# Editing a minibinder against an SMI1/KNR4 family protein

The target, an SMI1/KNR4 family protein from Actinomycetes (possibly a single domain of it): MEAELGEALELTEPVALPPVLVELLTAGVELLTLESGRLSAVDDRVRDELGLLGRDTGAYLADYEFAEYMPGAAPIALDGAGGFFCLDLRAVVAGEAENDGGAPLVWSHAGNLGWDDDAVVPIADDLAQLLLG

The starting binder, 94 residues long: SVREFSEEELKLIRPYLEEFFEALEAKKKENGGKPLSKDQVYDLMDEFVSKIKKDLGIEVSNLDFFILLIRLSIETGTIKPAEGFERKRERFLQ

The predicted pose of the binder on its target:
Amino acid sequence: MEAELGEALELTEPVALPPVLVELLTAGVELLTLESGRLSAVDDRVRDELGLLGRDTGAYLADYEFAEYMPGAAPIALDGAGGFFCLDLRAVVAGEAENDGGAPLVWSHAGNLGWDDDAVVPIADDLAQLLLG
Amino acid sequence: SVREFSEEELKLIRPYLEEFFEALEAKKKENGGKPLSKDQVYDLMDEFVSKIKKDLGIEVSNLDFFILLIRLSIETGTIKPAEGFERKRERFLQ
């Protein structure tokens, strides 16, 4: 996962995943259910569930052409309705932020994948804000 | 590179993790049921990390504390492994 993402984003090193994401995946957690309305009350395109991709990430990166349509995004979860939850690694790729697992989270739909204002939804400043906030 | 804690340390830290979840819920209620900001979350974690150091003499980073919170959530069944996800994957791949 980390090395595969690093190669896809053309980094010289593996992507540092959020350590809590690694903990969840190691424990076999596949679904995170947020409080009803946590995200969907802010933007009704976004669902309140995260289906963690884990080892499937590479397949989704390639199949949905993230390198072309949403460069610098790393998909980490599905919403079950065609949406992707992603780490926003653009600052890391640009050498402007540390590769330390603290990247913000965004959402974009497979049918309109990208960084355009109508395509991307800001989700959280980091995973701690998402899960605990 | 999460720090490993001894069984003795984990036993001593656990009540603080439980109290943190209670404090988190109280903060959300004070916030009108709206999500806490990153600053609010980290301020509350800092408070408990400092309390653990003061009361127990145990050094815990914010990251360590967050990992321990997640492990407790898995242990108590608040976060469950491996159920329900297959339908989402199949639906998404259509």

The site joined two stretches of the target, P19 to L32 and D125 to G133. Together they offered a nonpolar surface, including V20, L24, A128 and L132, bordered by acidic E23 and D126. The binder met it with three helices and their adjoining loops, while its C-terminal tail reached toward target Y60.

All structures and binding effects described here came from computational prediction, not from laboratory measurement. Each round edited the best design so far, called the template.

## Round 1: F to Y at position 48, F to K at position 85

Binder F48, in helix 2, had no stable target contact, while F85, in the tail, lay against target E30 and G51. The predicted effect of the pair was improved target engagement. Y48 remained out of contact, and K85 formed a salt bridge with E30. Charge pairing may have helped, but neither edit was tested alone. Both entered the template.

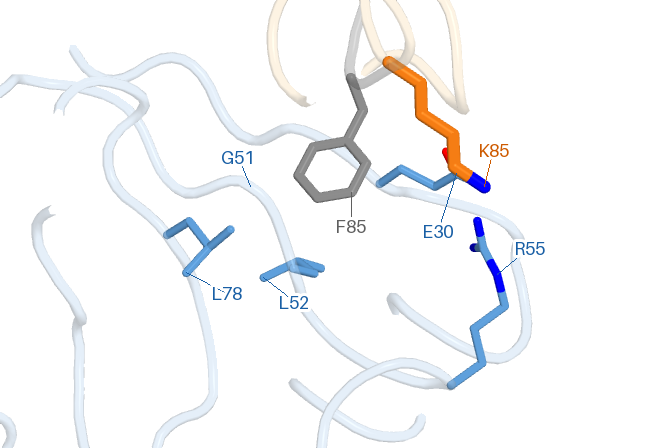
F to K at position 85 near target E30 and G51, with the old side chain gray, the new one orange and target residues blue. These views use one predicted model apiece and draw its polar contacts as dashes; the description keeps to bonds found in a majority of the models.

## Round 2: R to K at position 71

Binder R71, in helix 3, rested against target E23 and formed a salt bridge with it. What lysine produced was weaker predicted binding, so the template stayed. K71 only grazed E23, and binder L69 lost target L132. Since the charge was preserved, arginine's reach and broad guanidinium group probably mattered.

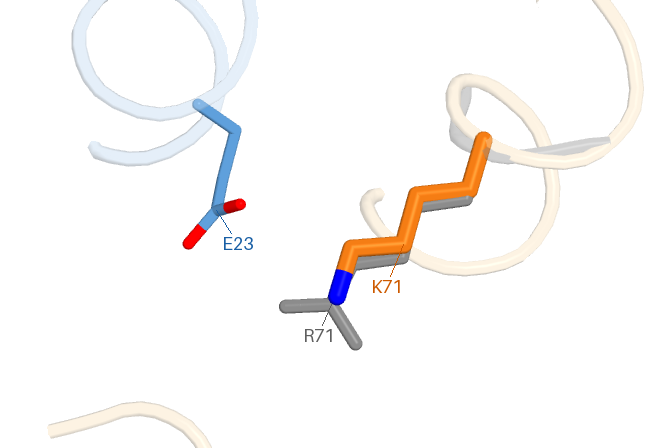
R to K at position 71, beside target E23.

## Round 3: I to L at position 67

Binder I67, in helix 3, touched target P19, V20 and E23. Set against the template, the leucine variant was predicted to be much the weaker binder and was dropped. The binder shifted: L67 kept P19 and E23 but lost V20, and binder F20 and L69 left target L132. The two side chains are isomers, which suggests that this surface favored isoleucine's branching close to the backbone.

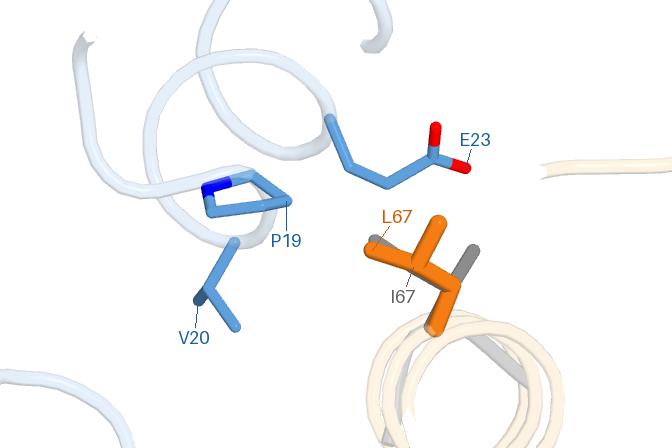
I to L at position 67, with target P19, V20 and E23.

## Round 4: K to F at position 28, L to D at position 36

Binder K28, in helix 1, hydrogen-bonded to the backbone of target L132 and G133. Loop residue L36 touched G133 and made a backbone hydrogen bond to target Q129. Modelled engagement fell sharply, and the edits were discarded. The variant could not be placed reliably, so its contacts were unknown. Removing a hydrogen-bond donor and adding negative charge near the target's C-terminus could each have hurt.

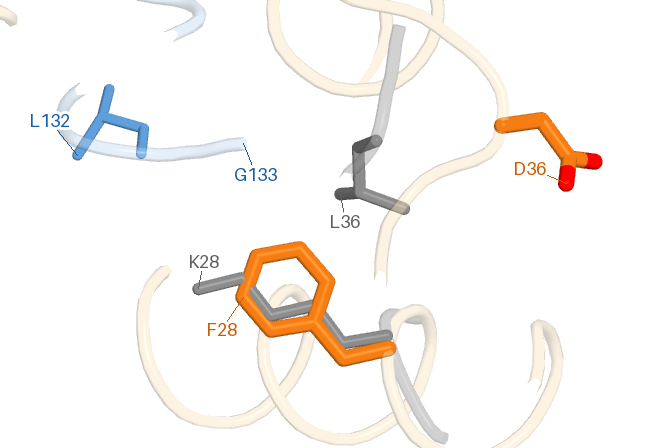
K to F at position 28 and L to D at position 36, overlaid on the earlier pose beside target L132 and G133.

## Round 5: F to L at position 66

Binder F66, in helix 3, contacted target V20, L127, A128, L131 and L132. The edit produced tighter predicted binding and joined the template. L66 touched only V20 and A128. Binder I70 gained target E23, although I67 lost V20, and F20 and L69 lost L132. The smaller side chain may have let the helix settle more comfortably; touching more residues need not mean fitting better.

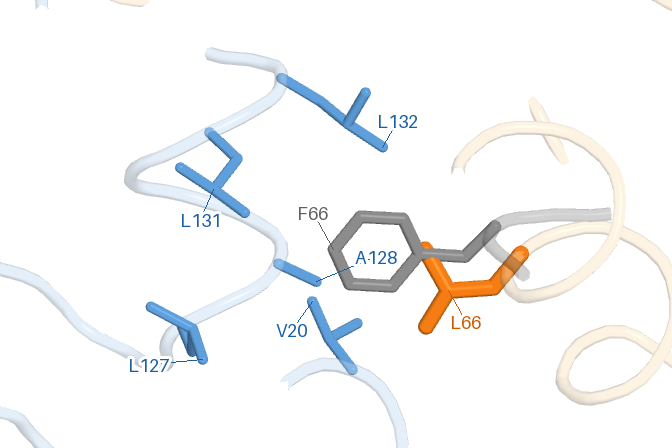
F to L at position 66, among target V20, L127, A128, L131 and L132.

## Round 6: E to P at position 86

Binder E86 sat in the tail without a lasting target contact. The proline variant was predicted to be neither stronger nor weaker than the template and was not adopted. P86 also made no lasting contact, so neither charge nor backbone freedom seemed important here.

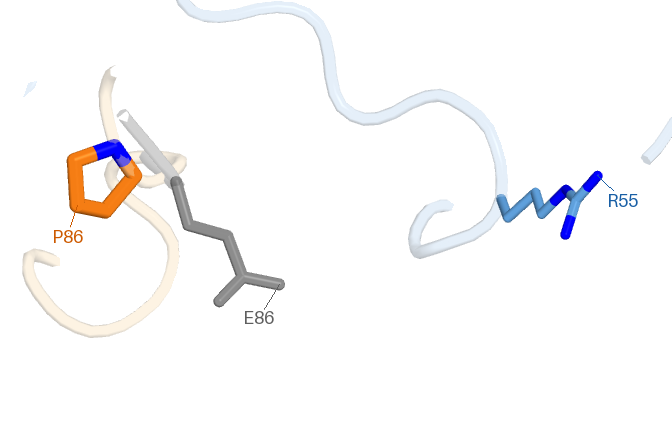
E to P at position 86, with target R55.

## Round 7: F to Q at position 92

In the template, tail residue F92 leaned on target L78. Computed engagement with glutamine was comparable, and the template stood. Q92 instead made a backbone hydrogen bond to target Y60, suggesting that the aromatic contact was dispensable.

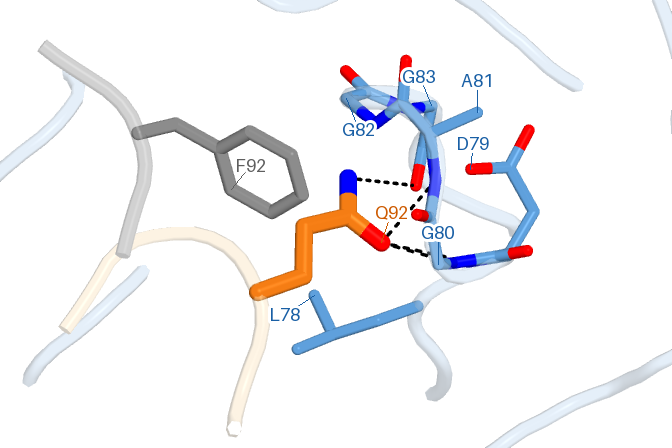
F to Q at position 92 near target L78 to G83, with the old binder overlaid on the new pose.

## Round 8: E to Q at position 90, F to M at position 92

In the binder's tail, E90 had no stable partner and F92 touched target L78. Together the edits left predicted binding about the same and were not kept. Q90 skimmed target L31, E49, G51 and G80, M92 held no contact, and binder A82 lost its backbone hydrogen bond to target G28. The tail apparently could rearrange at little cost.

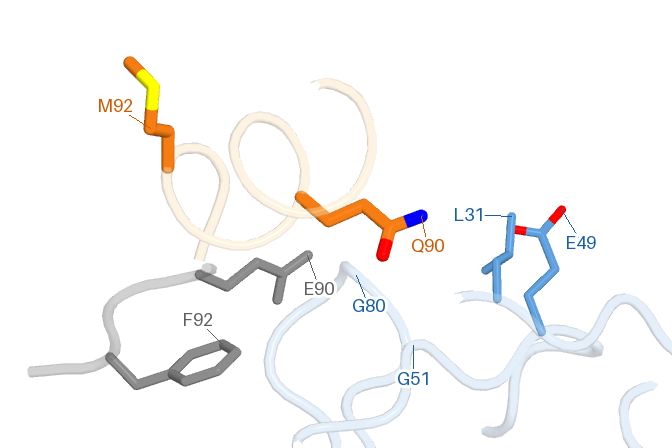
E to Q at position 90 and F to M at position 92 near target L31, E49, G51 and G80, with the old binder overlaid on the new pose.

## Round 9: S to L at position 73, L to F at position 93

Neither binder S73, in helix 3, nor L93, in the tail, consistently touched the target. The double variant was the stronger binder in the prediction and became the template. L73 lightly brushed target L132, F93 found no partner, and binder I79 gained target L32. Leucine may have extended the nonpolar face of helix 3, but its contribution could not be separated from that of F93.

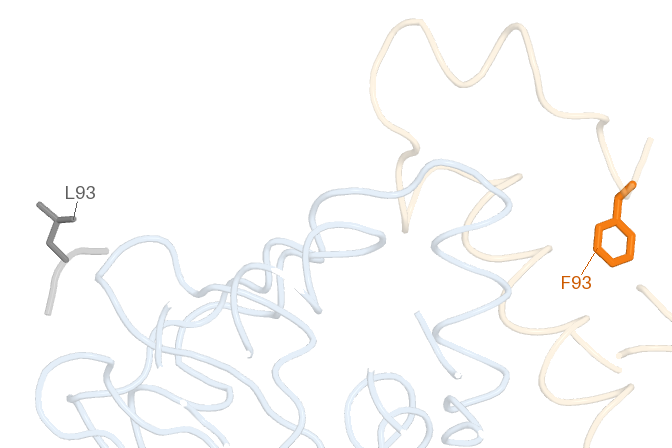
L to F at position 93, with the old binder overlaid on the new pose and no target residue near enough to draw.

## Round 10: K to H at position 85

By now, binder K85 no longer held a steady contact with the target. Histidine had little effect on expected engagement, and lysine stayed. H85 was likewise unengaged, suggesting that this template did not rely on the position.

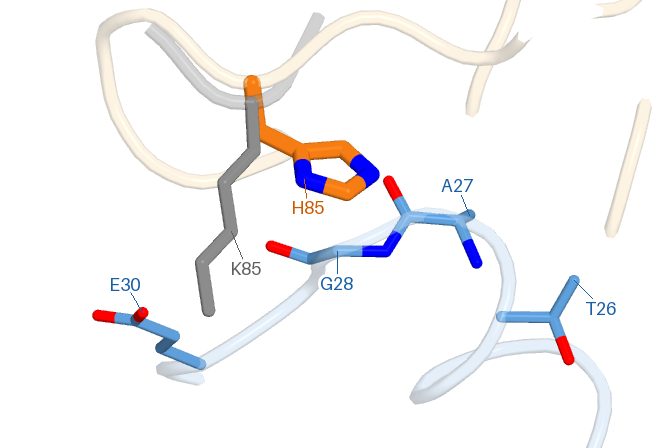
K to H at position 85, with target T26, A27, G28 and E30.

## Round 11: P to A at position 81, R to Y at position 89

In the binder's tail, P81 grazed target A27, G28 and V29, while R89 had no stable partner. The edits yielded weaker predicted binding and were set aside. A81 brushed only V29, and Y89 just reached target Y60. Binder L36 lost target G133, and A82 lost its hydrogen bond to G28. Proline may have braced the loop, although that bond had also vanished without penalty in round 8, and Y89 could share responsibility.

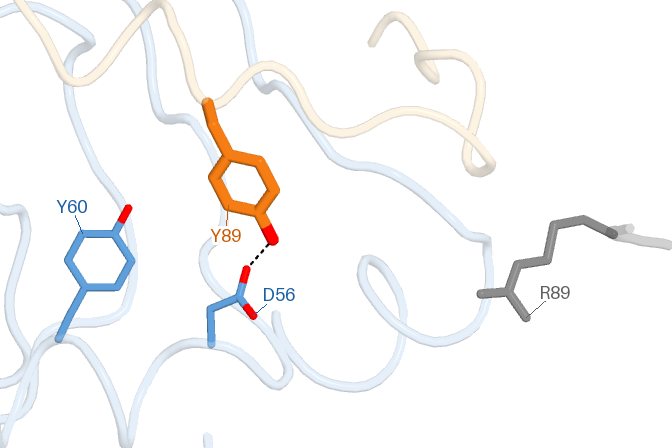
R to Y at position 89 near target D56 and Y60, with the old binder overlaid on the new pose.

## Round 12: K to F at position 85, R to D at position 89

Binder K85 and R89 both lacked lasting target contacts. The variant was computed to bind about as well as the template, which was retained. F85 settled against target A27 and G28, while D89 stayed free. Even a charge reversal appeared tolerable in this part of the tail.

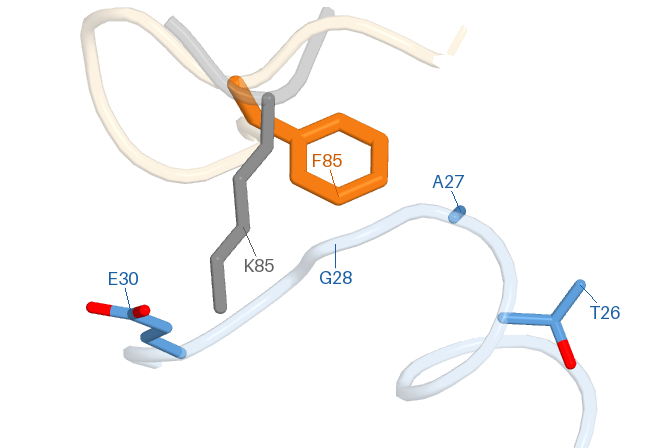
K to F at position 85, with target T26, A27, G28 and E30.

## Round 13: L to R at position 36, R to M at position 89

Binder L36 touched target G133 and bonded through its backbone to Q129; R89 was unengaged. Predicted engagement was reduced, so neither edit was kept. M89 made no contact. R36 preserved leucine's contacts and added hydrogen bonds to the backbone of target L132 and G133, but binder K28 lost those same bonds and paired with target E35. Arginine seemingly displaced a well-placed neighbor, a reason to check what any new bond replaces.

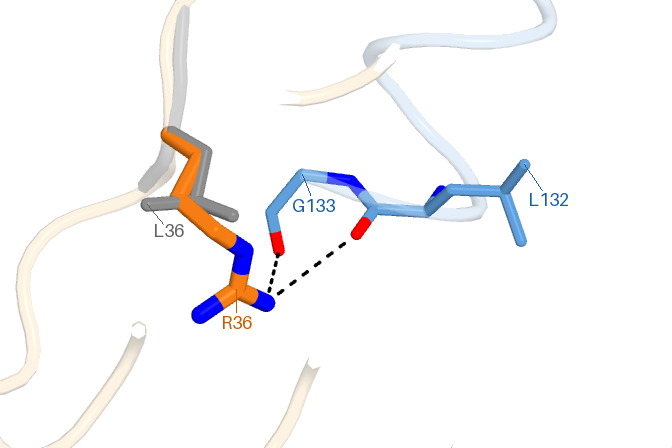
L to R at position 36, beside target L132 and G133.

## Round 14: P to Y at position 35, K to M at position 38

Binder loop residue P35 touched target R38. Binder K38, in helix 2, lay along target D125, D126 and Q129, with a backbone hydrogen bond to D125 and a salt bridge to D126. The pair produced far weaker modelled binding and was rejected.

Y35 touched target R38 and G133. M38 stayed against D125 and Q129 but made neither polar interaction, while binder Y42 lost target A128 and I79 lost target L32. Removing a positive charge beside two aspartates was a plausible cause, though replacing the proline may also have unsettled the loop.

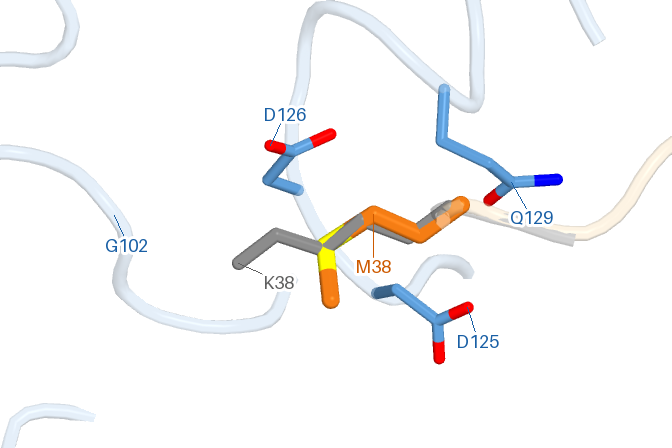
K to M at position 38, with target G102, D125, D126 and Q129.

## Round 15: S to D at position 37, K to R at position 80

These binder loop residues made only glancing contacts, S37 with target D125 and Q129, and K80 with target V29 and L31. The variant was predicted to be neither stronger nor weaker and was not carried forward. D37 and R80 brushed the same partners, while binder K38 lost Q129. Both edited positions were probably too peripheral to matter much.

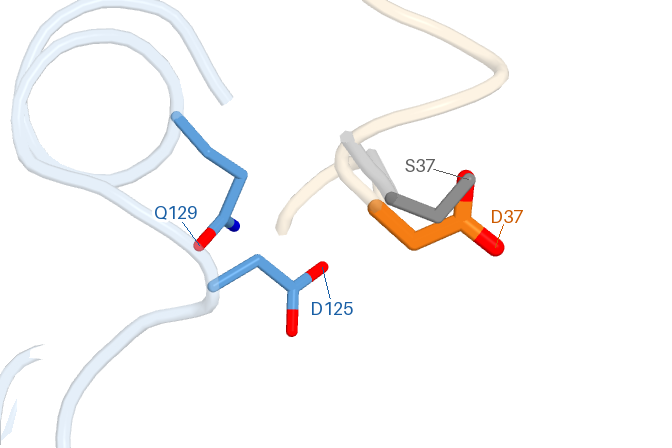
S to D at position 37, near target D125 and Q129.

## Round 16: L to F at position 66, I to Q at position 67

In binder helix 3, L66 touched target V20 and A128, and I67 touched P19 and E23. Computed engagement was greatly reduced, leaving the template unchanged. The binder moved, with F66 adding P19 and Q67 keeping only E23, and binder R71 lost its salt bridge to E23. Rounds 3 and 5 suggested that both edits contributed, since one restored a less favored ring and the other removed a sensitive isoleucine.

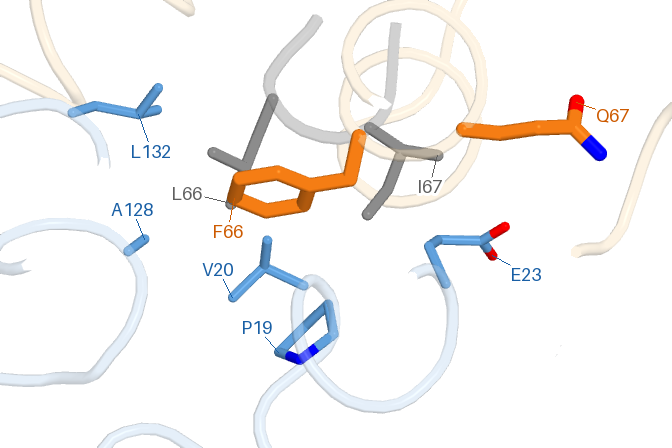
L to F at position 66 and I to Q at position 67, with target P19, V20, E23, A128 and L132.

## Round 17: R to W at position 71, I to R at position 79

Binder R71 paired with target E23, and loop residue I79 nestled against target L24, V29 and L32. What these edits produced was much weaker predicted binding, and they were dropped. Neither new residue held a target contact, and the binder changed position. Both swaps looked chemically mismatched: one took away an acid's partner, and the other offered a charge to a nonpolar patch.

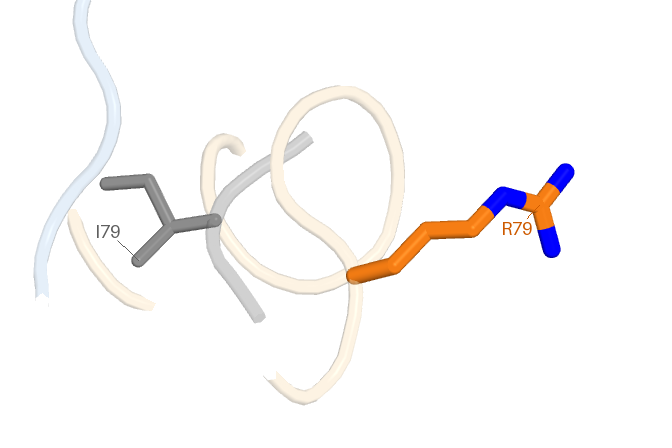
I to R at position 79, with the old binder overlaid on the new pose and no target residue within drawing range.

## The final design

The best design was the template from round 9. It carried F to Y at position 48, F to L at position 66, S to L at position 73, F to K at position 85 and L to F at position 93. It was predicted to bind far better than the start, with a confidently modelled interface.

Its sequence: SVREFSEEELKLIRPYLEEFFEALEAKKKENGGKPLSKDQVYDLMDEYVSKIKKDLGIEVSNLDFLILLIRLLIETGTIKPAEGKERKRERFFQ

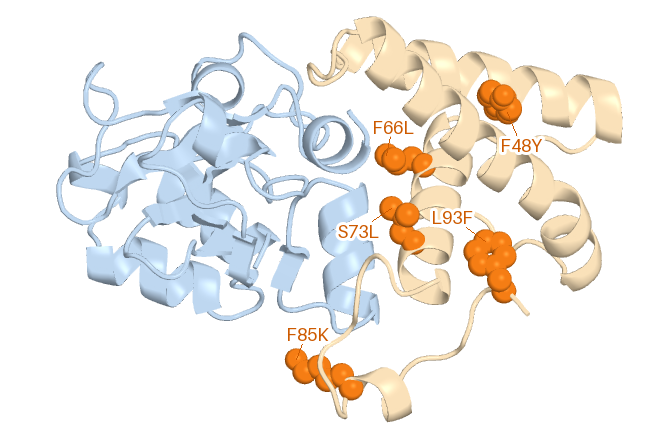
The final complex, with the target pale blue, the binder pale orange and side chains that differ from the start as orange spheres.

## What this target wants from a binder

The predictions favored a closely fitted aliphatic face. Binder L63, L66, I67 and I70 covered the patch formed by target P19, V20, L24 and A128, and I79 extended it to V29 and L32. Shape mattered, with leucine preferred over phenylalanine at 66 and isoleucine over leucine at 67. Binder F21, L24 and V41, never edited, supplied nonpolar contacts to target L132.

Around that face, the predictions favored well-placed positive side chains: binder R71 against target E23, K38 against D126, and K28 against the backbone of L132 and G133. They also supported keeping binder L36, P35 and P81. Among these, only R71 was tested alone.

The changes to avoid, by these predictions, were shortening R71, neutralizing those basic residues, or placing charge at binder positions 36 and 79, though the last two lessons rested on paired edits. The tail from position 85 onward generally tolerated substitution and showed no clear side-chain requirement.